The target is a nucleotidyltransferase family protein from Seleniivibrio, possibly a single domain of it.

Target sequence: MRFGLKEETIKAINSVFASYPQIEKAVIFGSRAKGNYREGSDIDICLFGNIDFVLLQNIEISLDALNLPYTIDLVVYDNIQNDELKEHVERVGVSFNITY

Starting minibinder sequence: DREFELVRFFLKRFKRRIEKGESDDELIEYIIQRNGNITKKNAKEFLKIAREYGVDELLEALDKYEQGKGSKNKTKLEKGLEKIKKLLLKESKQ

The predicted pose of the binder on its target:
């Protein structure tokens, strides 16, 4: 179990990401990356790559289809406007991508 | 309409941000974060429309479109929904 998530959950989310080649990298951040999460905390994931609005919505629809008991909040790294958020992702973020 | 399905999905997530108590500035940042081609001005316009009509009211209007029950003469709410769709989906300008 990593980030307070079962490995099956992590693998399911990463299977969705793998179906979108525009996603170059996925990084988990926020409380689950810091280890101070609560039960029911969001899964905060930053995506790297050329990801527009339509693609992002399709990714989220695919994640919803997993029927996981979590809210997954996605951010796109290149669109981050807040320097504090960007620094947080860079400092705290942990690779979420799982290879076989 | 596929475009309205995408807007509906975004509005549901945007509603959750409002329920968390995010400020106007945080909500504008969220819109830009999800749509890197949107200008700050248009993100503010989106938020203005969402607050004027209410996200729940906009979602109900989308439900009527999916059921084929849209009105012949567009209401102010339906015009607001069309504008939101335009603001979110016309991001290909450079």
């Amino acid at each position: 179990m990593r980030f307070g998530l079962k490995e099956e959950t992590i693998k399911a989310i990463n299977s969705v990401f793998a179906s979108y080649p525009q996603i170059e990298k996925a990084v988990i951040f926020g409380s689950r990356a810091k280890g101070n999460y609560r039960e029911g905390s969001d899964i905060d994931i930053c995506l790297f790559g050329n990801i527009d609005f339509v693609l992002l919505q399709n990714i989220e629809i695919s994640l919803d289809a997993l029927n996981l008991p979590y809210t997954i909040d996605l951010v796109v790294y290149d669109n981050i406007q807040n320097d504090e958020l960007k620094e947080h992702v860079e400092r705290v973020g942990v690779s979420f991508n799982i290879t076989y | 309409d596929r475009e309205f399905e995408l807007v509906r999905f975004f509005l549901k997530r945007f509603k959750r941000r409002i329920e968390k108590g995010e400020s106007d500035d945080e909500l504008i940042e969220y819109i830009i974060q999800r749509n890197g081609n949107i200008t700050k001005k248009n993100a503010k316009e989106f938020l203005k429309i969402a607050r004027e009509y209410g996200v729940d009211e906009l979602l109900e209007a989308l439900d009527k479109y999916e059921q084929g029950k849209g009105s012949k003469n567009k209401t102010k709410l339906e015009k607001g929904l069309e504008k939101i769709k335009k603001l979110l989906l016309k991001e290909s300008k450079q």

All structures and binding effects here are model predictions, and experiments might show otherwise.

The first variant puts isoleucine in place of the binder's Phe10 and aspartate in place of its Asn35. Our calculations indicate that the pair strongly disfavors complex formation. In the template, the best design so far, Phe10 on helix 1 rests against the target's Phe53 and Gln57, and the loop residue Asn35 also touches Phe53. The variant has no reliable pose, so the damage cannot be traced to either change.

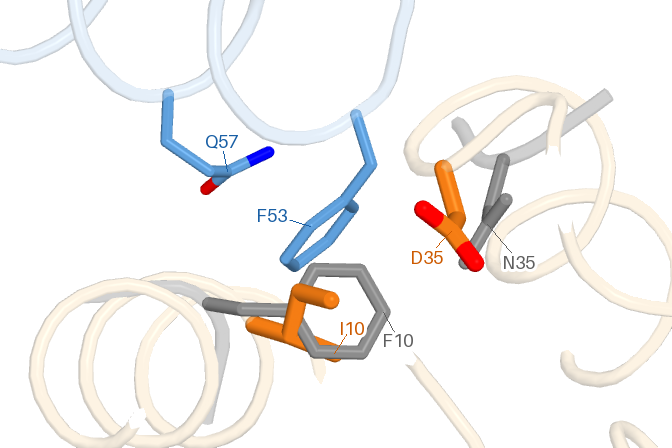
Isoleucine at 10 and aspartate at 35, overlaid on the template's pose near target Phe53 and Gln57, with old side chains gray, new ones orange and target residues blue. In every panel, a dashed line is a polar contact in that particular model; a bond that most other predictions lack is treated as absent in the text.

With valine in place of Phe10 and leucine in place of Gly36, the binder is predicted to fall far short of the template. Again the model cannot place it with confidence. Valine removes the aromatic ring, while leucine may strain a loop that only grazes the target's Asn79.

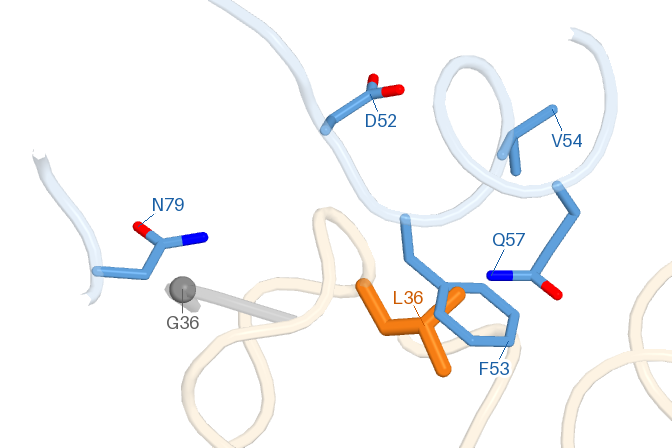
Leucine at 36, overlaid on the template's pose near target Phe53 and Asn79.

Put simply, aspartate in place of Glu29 is expected to leave the binder sticking about as tightly as before. This helix 2 residue only brushes the target's Gln81 and Asn82. The shorter acid still brushes Gln81, so little seems to be at stake.

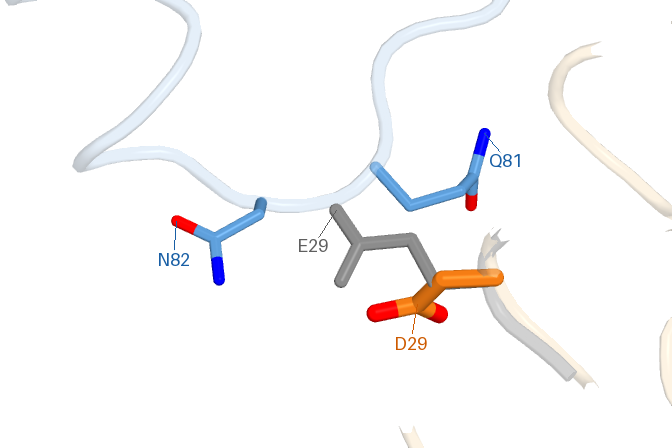
Aspartate at 29 with target Gln81 and Asn82.

Calculations indicate that arginine in place of Phe9 is roughly neutral toward complex formation. The helix 1 phenylalanine lies against the target's Glu60, Ile61 and Asp64. Arginine keeps the Ile61 contact and forms a salt bridge with Asp64, but the binder's Arg13 loses its own bridge to that acid, so the gain may be merely an exchange.

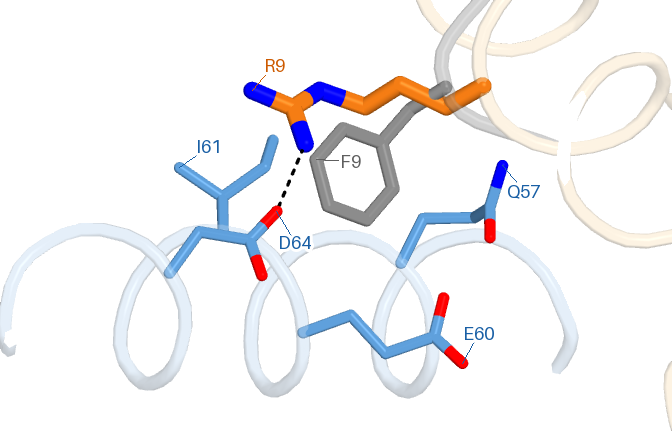
Arginine at 9 with target Glu60, Ile61 and Asp64.

Next comes lysine in place of Leu88, which in the model badly underperforms the template. Both side chains reach from helix 5 to the target's Phe53, but the variant loses the contacts of binder Asn35 with Phe53 and binder Phe10 with target Gln57. A charged group probably suits this hydrophobic cluster poorly.

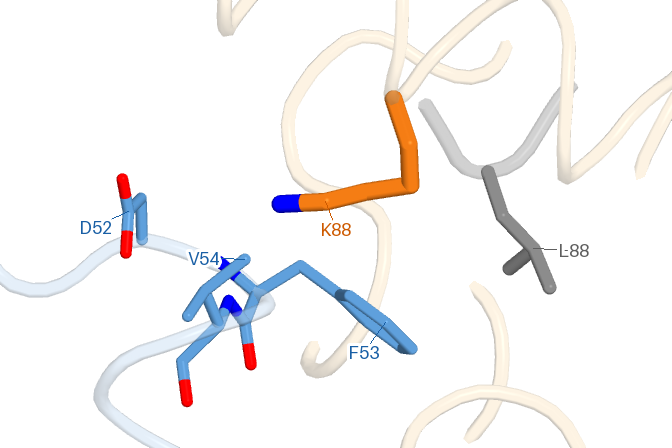
Lysine at 88 near target Phe53, with the template overlaid on the variant's pose.

Tryptophan in place of Gln33 should, by prediction, make the binder stick much less tightly. From helix 2, glutamine lies against a target strand at Val75 and hydrogen-bonds to the backbone of Val76, while its own backbone bonds to the target's Asn79. No dependable pose emerges with tryptophan, whose rigid rings are probably a poor substitute for the slender amide.

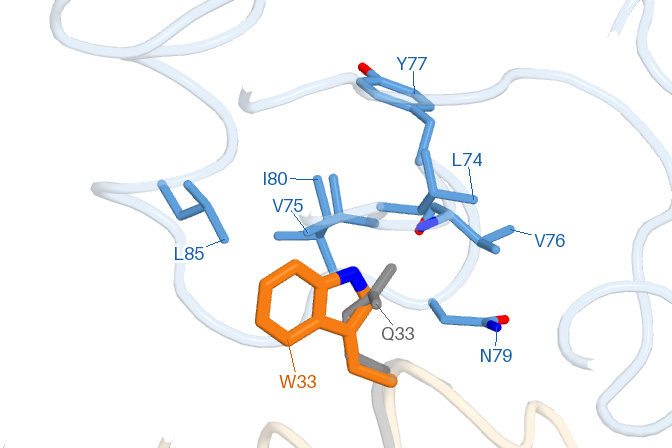
Tryptophan at 33, overlaid on the template's pose near target Val75, Val76 and Asn79.

Leucine in place of Phe10 is calculated to disfavor the complex strongly. It still touches the target's Phe53 but no longer Gln57, and the binder's Gln33 lets go of target Val75 and Val76. Since this change stands alone, it suggests that hydrophobicity is not enough here and that the broad ring helps seat the binder.

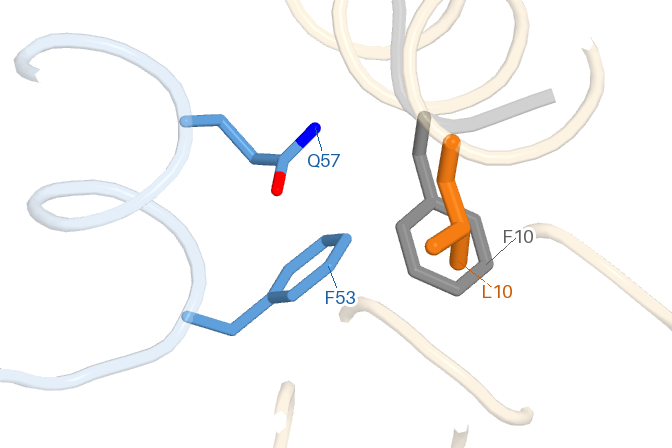
Leucine at 10 with target Phe53 and Gln57.

A variant carrying histidine in place of Arg13 and aspartate in place of Gln33 trails the template by a wide margin in predicted binding. Arginine on helix 1 forms salt bridges with the target's Glu60 and Asp64, whereas histidine makes no lasting contact. Aspartate keeps the backbone bond to target Asn79 but loses Val75 and Val76. Either loss could contribute.

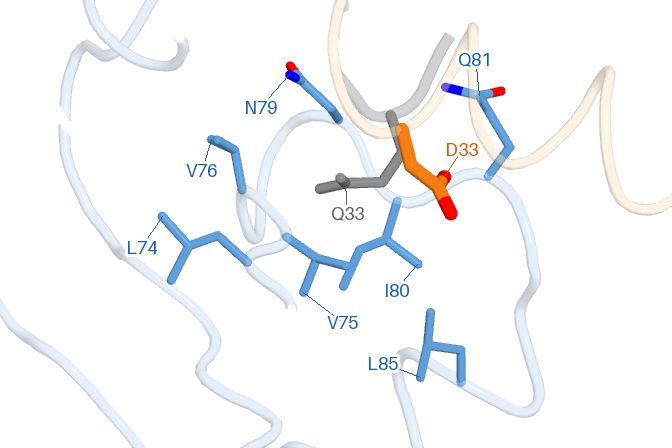
Aspartate at 33 with target Val75, Val76 and Asn79.

Together, tyrosine in place of Leu6 and aspartate in place of Arg16 are expected to loosen binding greatly. On helix 1, Leu6 fits against the target's Val54 and Gln57, and Arg16 pairs with its Asp42 and touches Thr71. The variant's pose is uncertain, leaving crowding by tyrosine and repulsion between acids as possible causes.

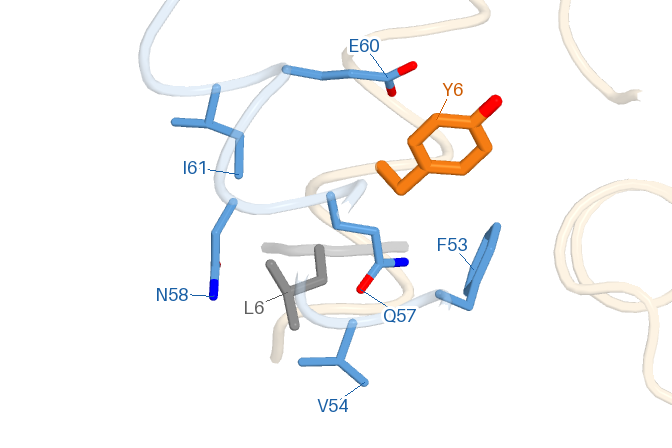
Tyrosine at 6 with target Val54 and Gln57.

Our calculations indicate that leucine in place of Ile32, with lysine in place of Arg34, favors complex formation. Both helix 2 positions keep their partners: leucine touches the target's Gln81, and lysine lies along Leu56, forms a salt bridge with Glu60 and hydrogen-bonds to the backbone of Leu74. The binder's Arg17 gains a bridge to target Asp73, though some helix 1 packing is lost. The contacts neither clearly explain the gain nor assign it to one change. This variant becomes the template.

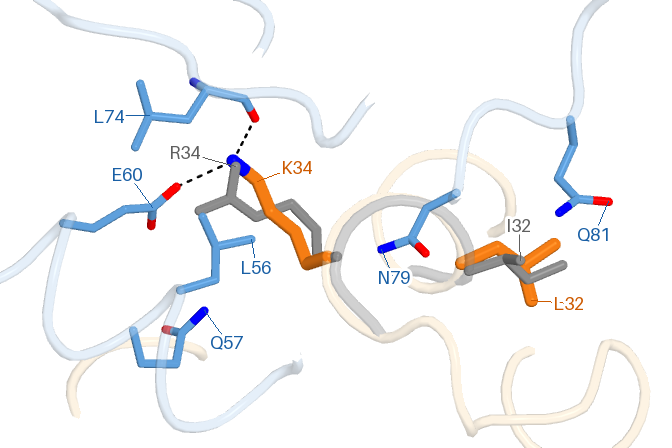
Leucine at 32 and lysine at 34 with target Leu56, Glu60, Leu74 and Gln81.

Carrying valine in place of Phe9 and aspartate in place of Glu29, the binder roughly matches the new template in modelled binding. Valine touches the target's Gln57, Glu60 and Ile61 but not Asp64, while position 29 drifts out of contact. The ring at 9 appears dispensable.

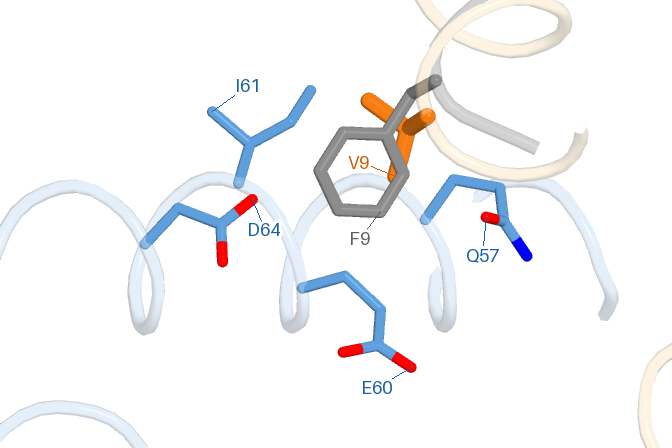
Valine at 9 with target Gln57, Glu60 and Ile61.

Methionine in place of Arg13 and threonine in place of Gln33 are predicted to make the binder stick less tightly. Methionine abandons the salt bridges to the target's Glu60 and Asp64. Threonine retains target Val75 and the backbone bond to Asn79, but seems too short to bond with Val76. Again the two effects cannot be separated.

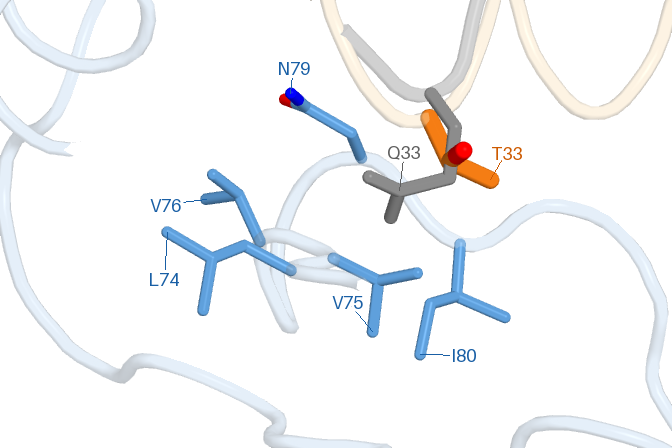
Threonine at 33 with target Val75, Val76 and Asn79.

On its own, asparagine in place of Arg13 is computed to be about neutral toward the complex. A hydrogen bond to the target's Glu60 replaces the salt bridges. Position 13 thus seems not to need a positive charge, which shifts suspicion in the earlier pairs toward the loss of Gln33.

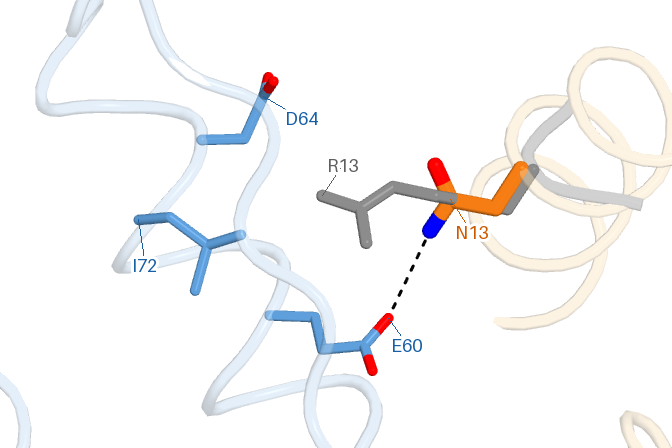
Asparagine at 13 with target Glu60 and Asp64.

The variant with asparagine in place of Asp1 performs much like the template in the model. Neither residue makes steady contact with the target from this terminal position.

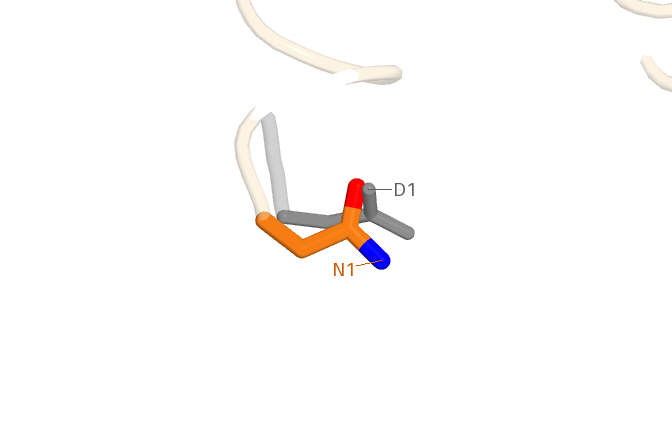
Asparagine at 1, with no target residue close enough to draw.

Alanine in place of Phe9, with serine in place of Arg13, leaves the expected grip about the same. Alanine touches only the target's Ile61, and serine has no steady partner. New contacts from binder Glu5 to Ile61, and from binder Leu6 and the Phe10 backbone to target Gln57, may compensate.

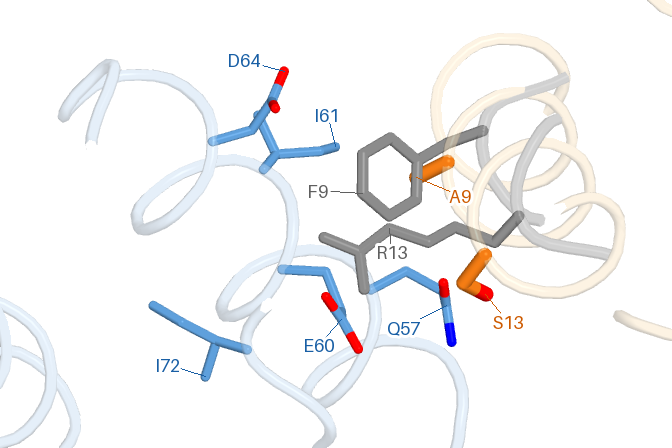
Alanine at 9 and serine at 13 with target Glu60, Ile61 and Asp64.

Calculations indicate that glutamate in place of Arg13 and asparagine in place of Lys20 strongly disfavor the complex, and no trustworthy pose results. Glutamate would face the target's Glu60 and Asp64, while asparagine cannot keep the salt bridge from helix 1 to target Asp42. Charge repulsion is a plausible cause, though neither change is isolated.

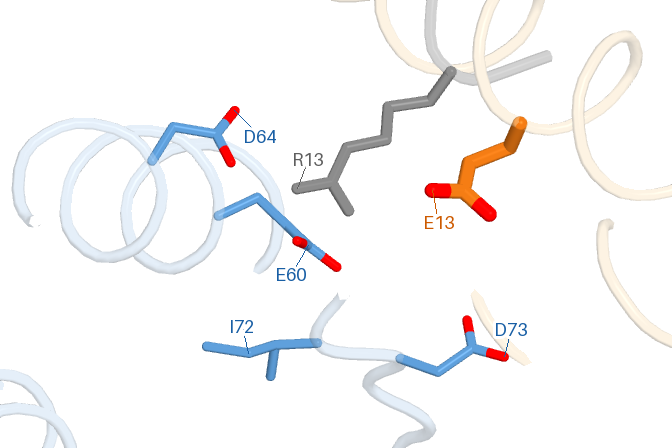
Glutamate at 13 with target Glu60, Asp64 and Asp73.

Taken alone, aspartate in place of Asn35 underperforms the template in predicted binding. It still touches the target's Phe53 and even adds a hydrogen bond to that residue's backbone. However, binder Phe10 loses target Gln57, and binder Lys34 shifts from target Leu56 to Phe53. Placing a charge against this hydrophobic patch may cost more than the bond returns.

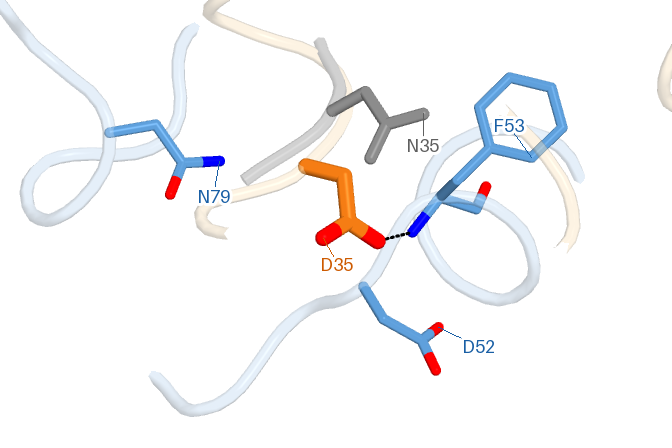
Aspartate at 35 with target Asp52, Phe53 and Asn79.

Put simply, asparagine in place of Phe9 is predicted to make the binder stick more tightly. The amide keeps the contact with the target's Ile61 and hydrogen-bonds to Gln57 and Glu60, while binder Leu6 and the Phe10 backbone also engage Gln57. Arginine, valine and alanine were tolerated here without making these side-chain bonds, so a compact polar fit is the likely advantage. This change is kept.

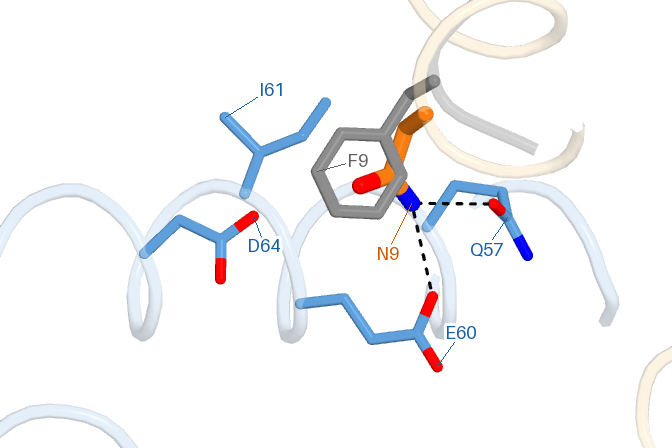
Asparagine at 9 with target Gln57, Glu60 and Ile61.

That variant is the best overall. It carries Asn9, Leu32 and Lys34, has a confidently modelled interface, and is predicted to bind far better than the starting design.

Final sequence: DREFELVRNFLKRFKRRIEKGESDDELIEYILQKNGNITKKNAKEFLKIAREYGVDELLEALDKYEQGKGSKNKTKLEKGLEKIKKLLLKESKQ

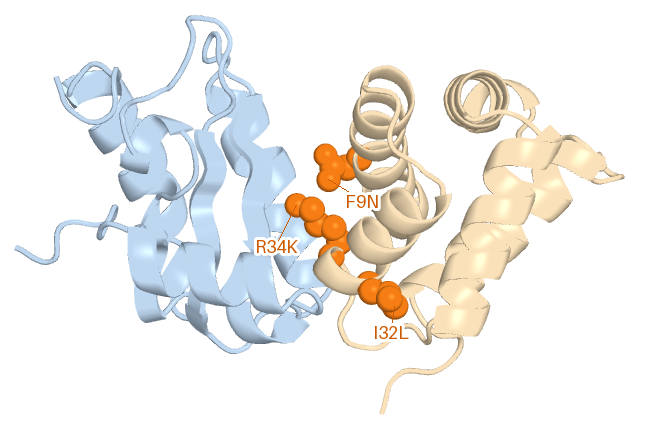
The final complex, with the target pale blue, the binder pale orange and side chains that differ from the start as orange spheres.

The predictions favor a binder that surrounds the target's Phe53 with an aromatic ring at 10, leucines at 88 and 89 and a neutral amide at 35, with Leu6 covering target Val54 nearby. Along the target's strand, they favor glutamine at 33 and lysine at 34 to bond with the backbone of Val76 and Leu74, together with leucine at 32 against Gln81. Position 9 does best with a small amide that reaches target Gln57 and Glu60. Binder Arg16 and Lys20 complement target Asp42, although neither is tested alone, while position 13 accepts small polar residues and positions 1 and 29 appear to matter little. The changes to avoid are charges beside target Phe53, aliphatic replacements for binder Phe10, bulky or shortened side chains at 33 and, more tentatively, acids at 13 or 16 facing the target's own acids.